# Reading the interface between a minibinder and a YlxR domain protein

The target was a YlxR domain-containing protein from Bacillota, and the starting design was a helical minibinder of 91 residues.

Target sequence: MKKKTPPMRICVGCGELCNKKEMLRIVASPEGTIAIDRTGKAAGRGAYIEPKAECFETAYKAKRLERSLKRAVSADIYENLKAELGLNEAE

Starting binder sequence: SDLERKKRKILRKMRRIMRRLAKKEVDDPEIIAEVYARLERRIQRYAEHFAEDQEDEEEKLSEEEIDEELENAVDIMVEKVVKEVKKAFQQ

Co-folded model of the target and the binder:
Amino acid sequence: MKKKTPPMRICVGCGELCNKKEMLRIVASPEGTIAIDRTGKAAGRGAYIEPKAECFETAYKAKRLERSLKRAVSADIYENLKAELGLNEAE
Amino acid sequence: SDLERKKRKILRKMRRIMRRLAKKEVDDPEIIAEVYARLERRIQRYAEHFAEDQEDEEEKLSEEEIDEELENAVDIMVEKVVKEVKKAFQQ
């Protein structure tokens, strides 16, 4: 019988260790697009973030998101991610 | 134990990354000593969870993926801790 602690990753917003399955994975694809990866399997460099406005704002303003993704995150990209985050929070 | 051995390997990698990244951010020996002390507690906690995750076949990562994940995790921790310590030393 398999018994395990949930997988954990660092939230790029608050910098704390959080349950990976409760976070969003943001991925920078090899083609240069940045999107929320709902599968967990999308190719590219990923970063995990709690679905909280505070974490998202902190990660963007501190340039932590683009540092983790190794890709620039423009204001347009940030606003699109923020809009999608708001829709996913209803779930 | 086998799990303890995996934890030690992860810790060695994280400490190497920690020293490399922290030295890029801090020249002052007193500040960097405090940064190392705070980071040690964080990387120990992370390494324990990460080693447990790698026991799970579904959560296993390749050696390259492990290195990328550890680099990203330590980078986030270093930025947070350096900011905290520098603020504390300005008082």
């Amino acid at each position: 019988m398999k018994k395990k602690t949930p997988p954990m990753r660092i939230c790029v917003g608050c910098g704390e260790l959080c349950n990976k399955k409760e976070m969003l994975r943001i991925v920078a694809s090899p083609e240069g697009t940045i999107a929320i990866d709902r599968t967990g399997k999308a190719a590219g460099r990923g970063a995990y973030i709690e679905p909280k406005a505070e974490c998202f704002e902190t990660a963007y303003k501190a340039k932590r998101l683009e540092r983790s993704l190794k890709r620039a995150v423009s204001a347009d990209i940030y606003e699109n991610l923020k809009a999608e985050l708001g829709l996913n929070e209803a779930e | 134990s086998d799990l303890e051995r995996k934890k030690r390997k992860i810790l060695r990698k994280m400490r190497r990354i920690m020293r490399r990244l922290a030295k890029k951010e801090v020249d002052d020996p007193e500040i960097i000593a405090e940064v190392y002390a705070r980071l040690e507690r964080r990387i120990q906690r992370y390494a324990e969870h990460f080693a447990e995750d790698q026991e799970d076949e579904e959560e296993k990562l390749s050696e390259e993926e492990i290195d990328e994940e550890l680099e990203n995790a330590v980078d986030i921790m270093v930025e947070k801790v350096v900011k905290e310590v520098k603020k504390a030393f300005q008082q």

The binder lay against the target with its second and third helices and the loop between them. Its Tyr46, His49, Ile76 and Met77 covered a hydrophobic patch around the target's Met8, Ile10, Val12 and Leu17. Acidic binder residues surrounded this patch, pairing with the target's Lys4, Arg9, Lys20, Arg64 and Arg67.

All structures and binding effects described here were computed, and none was measured. Each mutant was built on and compared with the template, meaning the best design up to that point. Mutated residues always belong to the binder, and the partners they touch belong to the target.

## 1. Tyr46, Asp75 and Glu79

This mutant had phenylalanine in place of Tyr46, isoleucine in place of Asp75 and serine in place of Glu79. Tyr46, on helix 2, had rested on Ile10 and Leu17, while both acids, on helix 3, had formed salt bridges with Arg64 and Arg67. The mutant was predicted to bind more tightly and became the template.

Phe46 kept the same partners, Ile75 lay against Arg67, and Ser79 hydrogen-bonded to Arg64. New salt bridges joined the binder's Glu25 to Arg67 and its Glu71 to the target's Arg45 and Lys70. Arginine's hydrocarbon stem can offer useful packing, although no single mutation could be credited.

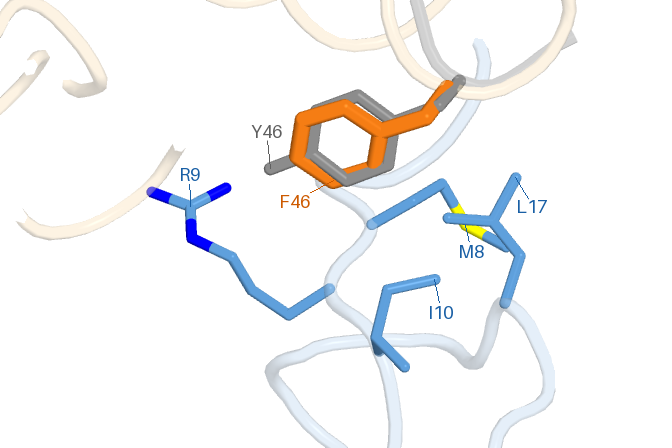
Phenylalanine in place of Tyr46 near Ile10 and Leu17, with the old side chain gray, the new one orange and target residues blue. The close-ups each come from a single predicted structure, whose polar contacts are dashed; the text goes by what most predictions agree on, which may be fewer bonds.

## 2. Glu25

Valine went in place of Glu25, the helix 1 residue paired with Arg67. After this mutation, the binder was predicted to bind far more loosely. Val25 found no lasting partner, and the binder's Phe46 and His49 came off Ile10 and Met8, respectively. Removing a peripheral charge may have unsettled the central packing.

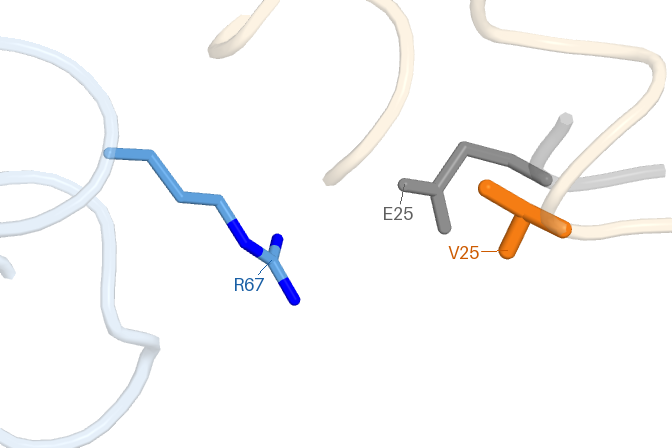
Valine in place of Glu25, with the target's Arg67.

## 3. His49

Phenylalanine was put in place of His49, which sat on helix 2 against Met8 and Leu17. With it present, the binder's hold was expected to stay about the same, so the template was kept. Phe49 retained both partners and also reached Thr5, suggesting that either flat ring could cover this surface.

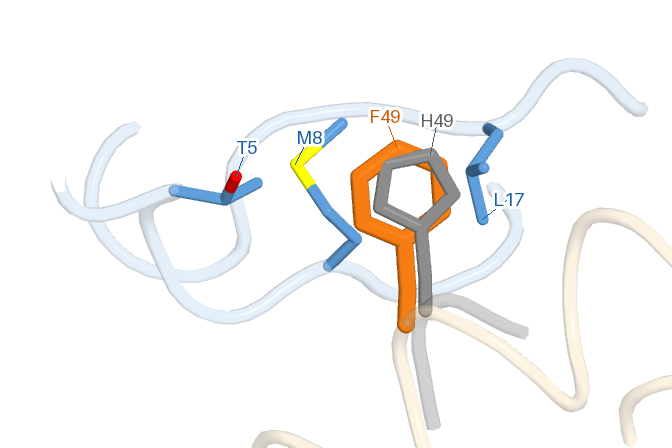
Phenylalanine in place of His49, with the target's Thr5, Met8 and Leu17.

## 4. Glu68, Glu69 and Ile76

On helix 3, aspartate went in place of both Glu68 and Glu69, and threonine in place of Ile76. Glu68 had leaned on the target's Arg45, Glu69 had paired with Arg9, and Ile76 had touched Ile10, Cys11 and Val12. The prediction was for much weaker binding.

Asp68 formed salt bridges with the target's Arg45 and Lys70, but Asp69 lost Arg9 and Thr76 sat against Cys14. This mutant alone could not show which mutation was responsible.

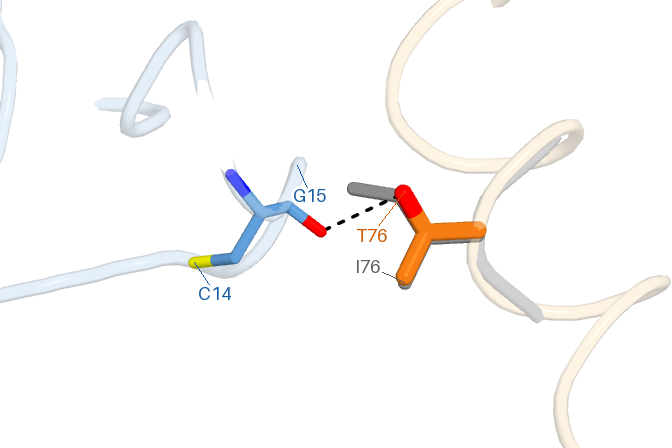
Threonine in place of Ile76 near the target's Cys14 and Gly15, with the old binder superposed on the new pose.

## 5. Phe50

Tyrosine was tried in place of Phe50, a helix 2 residue lying against Arg9. Afterwards, the binder was expected to bind far less tightly. Tyr50 made no consistent contact, and the binder shifted, losing packing on Met8 and Leu17. The added hydroxyl may have been hard to accommodate there.

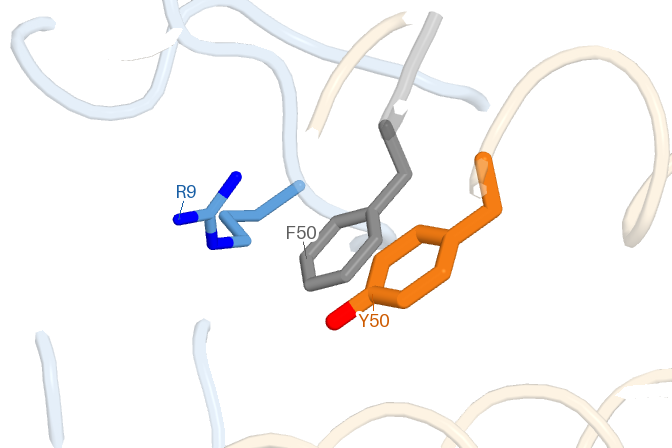
Tyrosine in place of Phe50, with the target's Arg9.

## 6. Asp53

This mutant had methionine in place of Asp53, which reached from helix 2 to touch Pro7, hydrogen-bond to the Met8 backbone and pair with Arg9. With methionine present, the hold was predicted to loosen. Met53 settled on Met8 and Leu17 in a shifted pose. Hydrophobic contact apparently could not make up for the carboxylate's polar bonds.

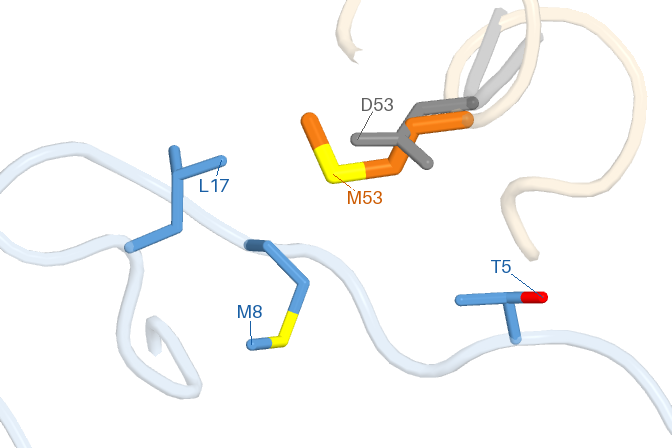
Methionine in place of Asp53 near the target's Thr5, Met8 and Leu17, with the old binder superposed on the new pose.

## 7. Glu68

Aspartate in place of Glu68, the residue leaning on the target's Arg45, was now the only mutation. The modelled binding was much weaker. Asp68 gained a salt bridge with that arginine, while the binder's Ser79 stopped packing against Arg64. These small differences did not explain so large a drop.

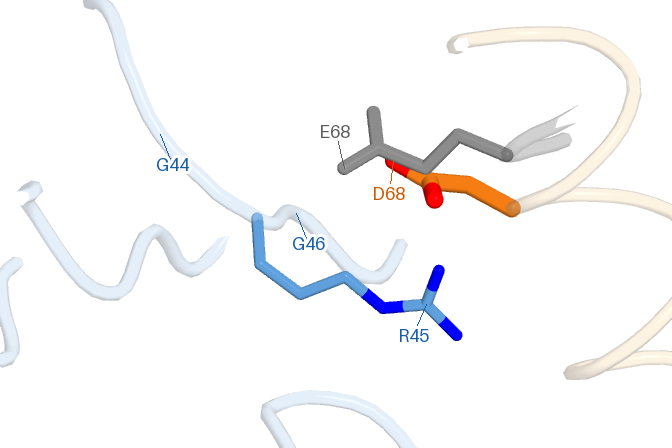
Aspartate in place of Glu68, with the target's Gly44, Arg45 and Gly46.

## 8. Glu69

Aspartate also went singly in place of Glu69, the helix 3 partner of Arg9. After this mutation, the binder was predicted to bind far more loosely. The salt bridge survived, but the pose moved and the binder's His49 left Met8 and Leu17. Aspartate is one methylene shorter, so reaching Arg9 may have cost packing elsewhere.

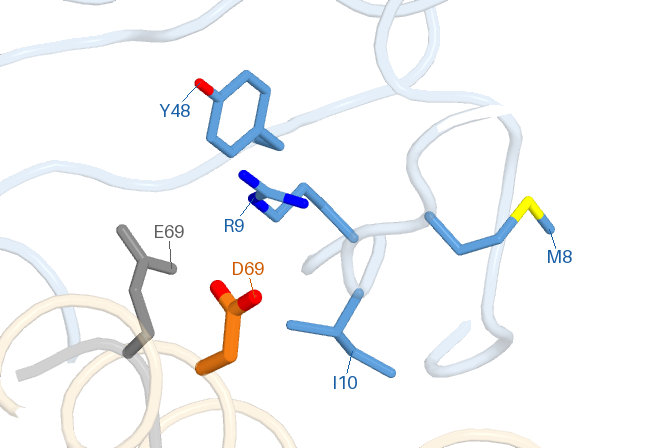
Aspartate in place of Glu69, with the target's Met8, Arg9, Ile10 and Tyr48.

## 9. Glu59

Serine was put in place of Glu59, a loop residue that lay on Pro7 and paired with Lys20. With serine there, the hold was expected to slacken greatly. Ser59 only grazed Thr5, Pro6 and Pro7, and the binder shifted. Glutamate's length and charge had probably anchored the loop.

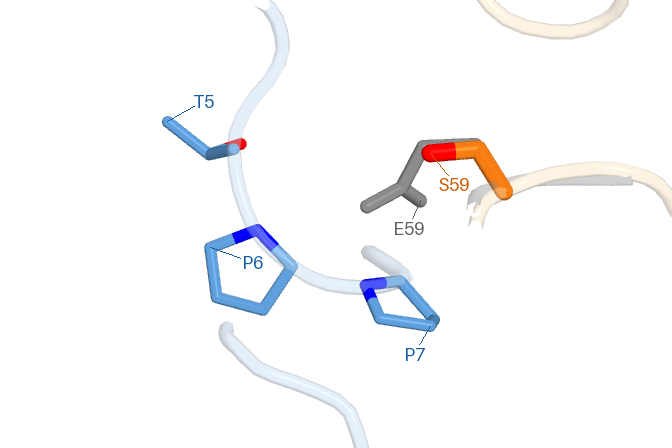
Serine in place of Glu59 near the target's Thr5, Pro6 and Pro7, with the old binder superposed on the new pose.

## 10. Glu68, Ala73 and Lys80

Helix 3 received tyrosine in place of Glu68, phenylalanine in place of Ala73 and alanine in place of Lys80. Glu68 had touched the target's Arg45, and Ala73 had brushed Ile10. Lys80 had bonded to the Cys14 backbone, lain over Gly15 and paired with Glu16. This combination was predicted to bind far more weakly.

Tyr68 rested on the target's Arg45 and Lys70, and Phe73 on Ile10, but Ala80 had no stable partner. Losing the lysine was a plausible cost, though crowding by either ring was also possible.

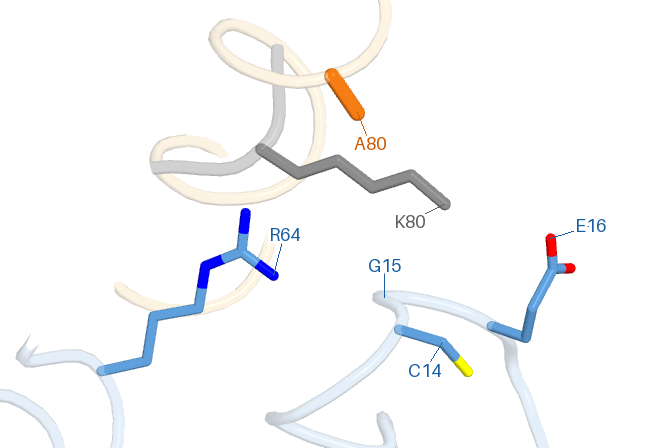
Alanine in place of Lys80, with the target's Cys14, Gly15, Glu16 and Arg64.

## 11. Ile76

Threonine went alone in place of Ile76, which faced Ile10, Cys11 and Val12 from helix 3. After this mutation, the binder was predicted to bind more tightly, and the mutant became the template.

Thr76 still packed against Ile10 and Val12, and the binder's Asn72 now rested on Ser68. Threonine is branched like isoleucine but smaller, which may have let the helix seat better. The predicted loss in mutant 4 therefore probably came from its aspartates, each harmful alone.

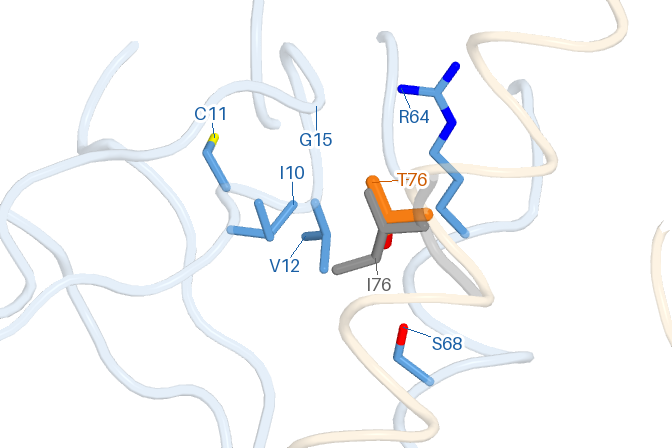
Threonine in place of Ile76, with the target's Ile10, Cys11, Val12, Gly15, Arg64 and Ser68.

## 12. Asn72

Phenylalanine was tried in place of Asn72, on helix 3. Besides touching Ser68, the asparagine had hydrogen-bonded to the target's Arg45 and Gly46 backbone. With the ring present, the hold was predicted to loosen sharply. Phe72 touched Ile10, Val12, Ala47 and Ser68 but could not form those hydrogen bonds, which seemingly mattered more than extra packing.

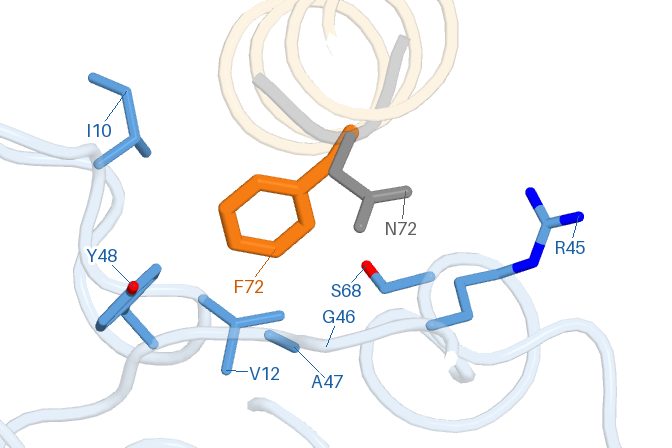
Phenylalanine in place of Asn72, with the target's Ile10, Val12, Arg45, Gly46, Ala47 and Ser68.

## 13. Glu55, Glu69 and Ile75

This mutant had valine in place of Glu55, aspartate in place of Glu69 and arginine in place of Ile75. Glu55, on helix 2, had no regular partner, Glu69 had paired with Arg9, and Ile75 had lain on Arg67. Computed binding was far weaker.

No reliable pose emerged, so new contacts could not be read. Arginine beside the target's Arg67 might be repelled, but the aspartate was already suspect.

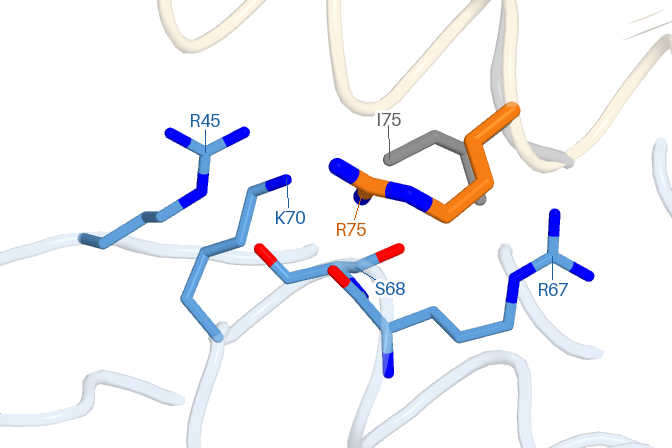
Arginine in place of Ile75 near the target's Arg45, Arg67, Ser68 and Lys70, with the mutant superposed on the template's pose.

## 14. Glu69 on the Thr76 template

Aspartate again went alone in place of Glu69, the partner of Arg9. Afterwards, the binder was expected to bind much more loosely. The salt bridge persisted, but the binder's Arg45 lost Leu17, its His49 lost Met8 and its Asp56 lost Lys4. On both templates, the same charge seemed insufficient without glutamate's reach.

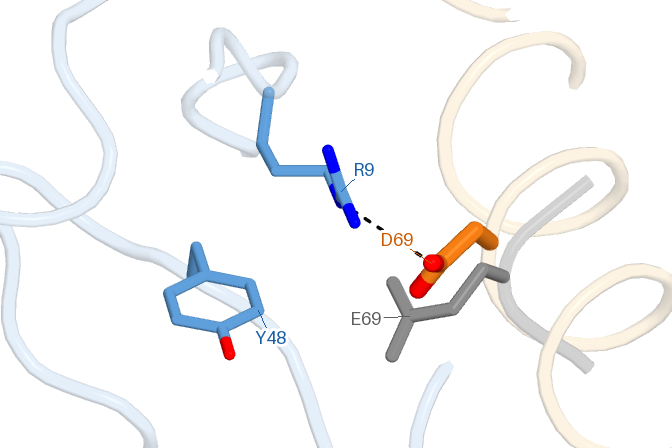
Aspartate in place of Glu69, with the target's Arg9 and Tyr48.

## 15. Ile75

Valine was put in place of Ile75, the helix 3 residue lying on Arg67. With valine present, the hold was expected to weaken greatly. Val75 still touched Arg67. Having one carbon fewer, it may have covered the arginine less well, but the contacts did not account for the size of the effect.

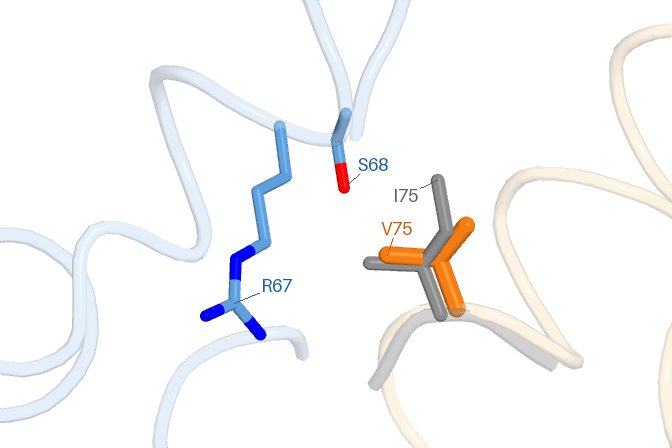
Valine in place of Ile75, with the target's Arg67 and Ser68.

## 16. Glu25 on the Thr76 template

Serine went in place of Glu25, which now only skimmed Arg67 from helix 1. The mutant was predicted to bind more loosely. Like valine earlier, serine made no lasting contact. A negative charge near this basic patch may help even without a firm salt bridge.

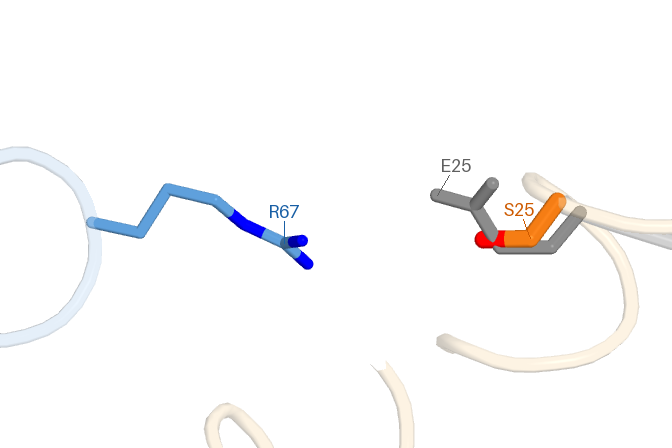
Serine in place of Glu25, with the target's Arg67.

## 17. Glu25, Asn72 and Ala73

This mutant had aspartate in place of Glu25, glutamine in place of Asn72 and leucine in place of Ala73. Glu25 had skimmed Arg67, Asn72 had bonded to the target's Arg45 and Gly46, and Ala73 now rested on Ile10. After these mutations, the binder was expected to bind far more weakly.

The pose was too uncertain to interpret. Enlarging adjacent residues may have crowded helix 3, but the effects could not be separated.

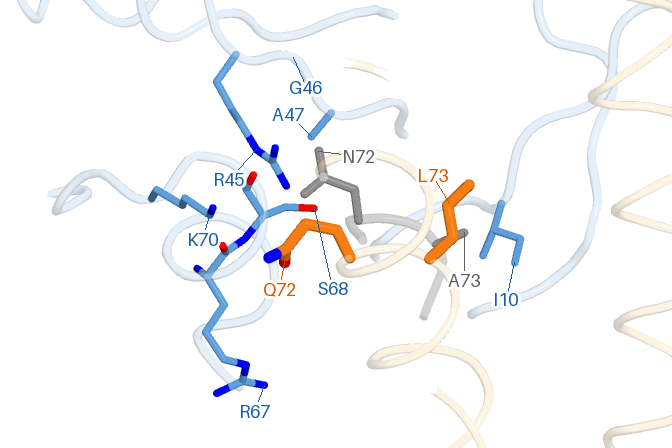
Glutamine in place of Asn72 and leucine in place of Ala73, with the target's Ile10, Arg45, Gly46, Ala47 and Ser68.

## 18. Glu25, Arg45 and Glu52

Serine went in place of Glu25, isoleucine in place of the binder's Arg45 and glutamine in place of Glu52. Glu25 had skimmed Arg67, while on helix 2 Arg45 had lain on Leu17 and Glu52 had brushed Thr5. With all three present, the hold was predicted to loosen greatly.

Ser25 had no partner, Ile45 hardly reached Leu17, and Gln52 only grazed Lys2 and Thr5. The binder's Glu59 also lost Pro7 and Lys20. Serine alone had cost less, so one or both helix 2 mutations probably contributed.

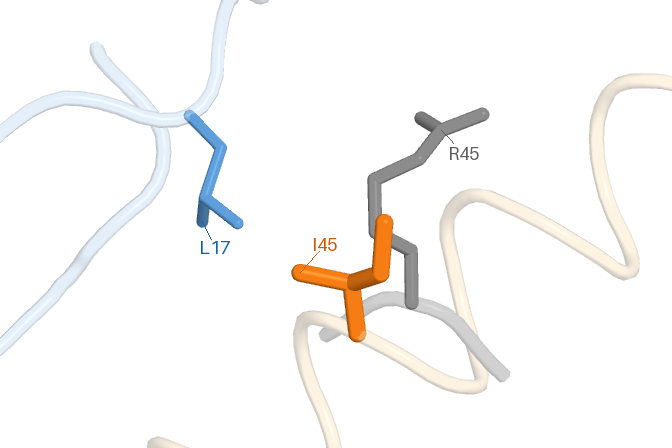
Isoleucine in place of the binder's Arg45, with the target's Leu17.

## 19. Phe46

Histidine was tried in place of Phe46, which covered Ile10 and Leu17 from helix 2. The modelled binding was weaker. His46 kept both partners, while the binder's Lys80 slipped off Gly15. A smaller, more polar ring probably suited this hydrophobic patch less well.

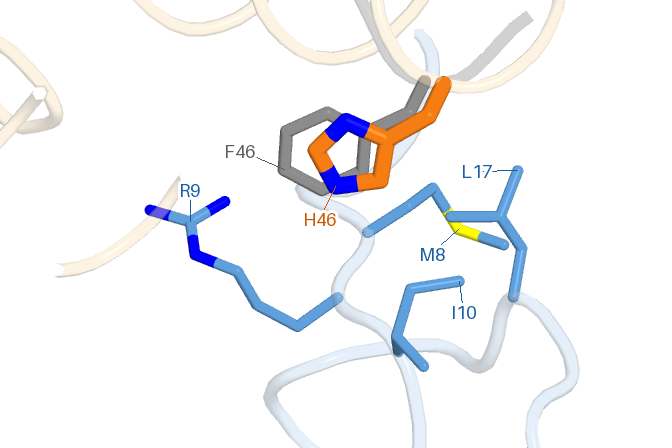
Histidine in place of Phe46, with the target's Met8, Arg9, Ile10 and Leu17.

## What the target wants from a binder

The best design was mutant 11, which carried Phe46, Ile75, Thr76 and Ser79. It was predicted to bind far more tightly than the starting design, and its interface was modelled with confidence.

Final binder sequence: SDLERKKRKILRKMRRIMRRLAKKEVDDPEIIAEVYARLERRIQRFAEHFAEDQEDEEEKLSEEEIDEELENAVITMVSKVVKEVKKAFQQ

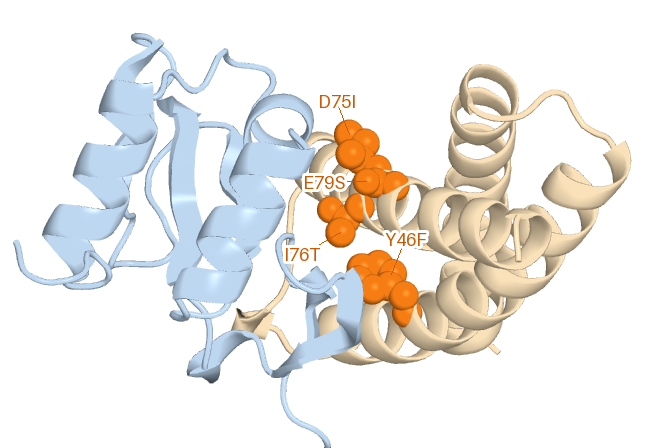
The final complex, with the target pale blue, the binder pale orange and the side chains that differ from the start as orange spheres.

At the center, the predictions favored close hydrophobic packing on the target's Met8, Ile10, Val12 and Leu17. On the binder, that meant phenylalanine at 46, histidine or phenylalanine at 49 and a compact threonine at 76, supported by Ala73 and Met77. The target's arginines also served as packing surfaces, with phenylalanine preferred over tyrosine at binder position 50 and isoleucine over valine at 75.

Around that center, the predictions favored polar side chains of the right length: Asp53 and Glu69 for the target's Arg9, Glu59 for its Lys20, and Asn72 for its Arg45 and Gly46 backbone. Glutamate was also preferred at binder positions 25 and 68. The binder's Ser79 and Lys80 bonded to Arg64 and Glu16, respectively, though neither was tested alone.

The predictions argued against shortening Glu68 or Glu69, removing the charge at 25 or 59, and trading the hydrogen bonds at 53 or 72 for hydrophobic bulk. A new contact was no guarantee of tighter predicted binding, and it often came with losses elsewhere in the interface.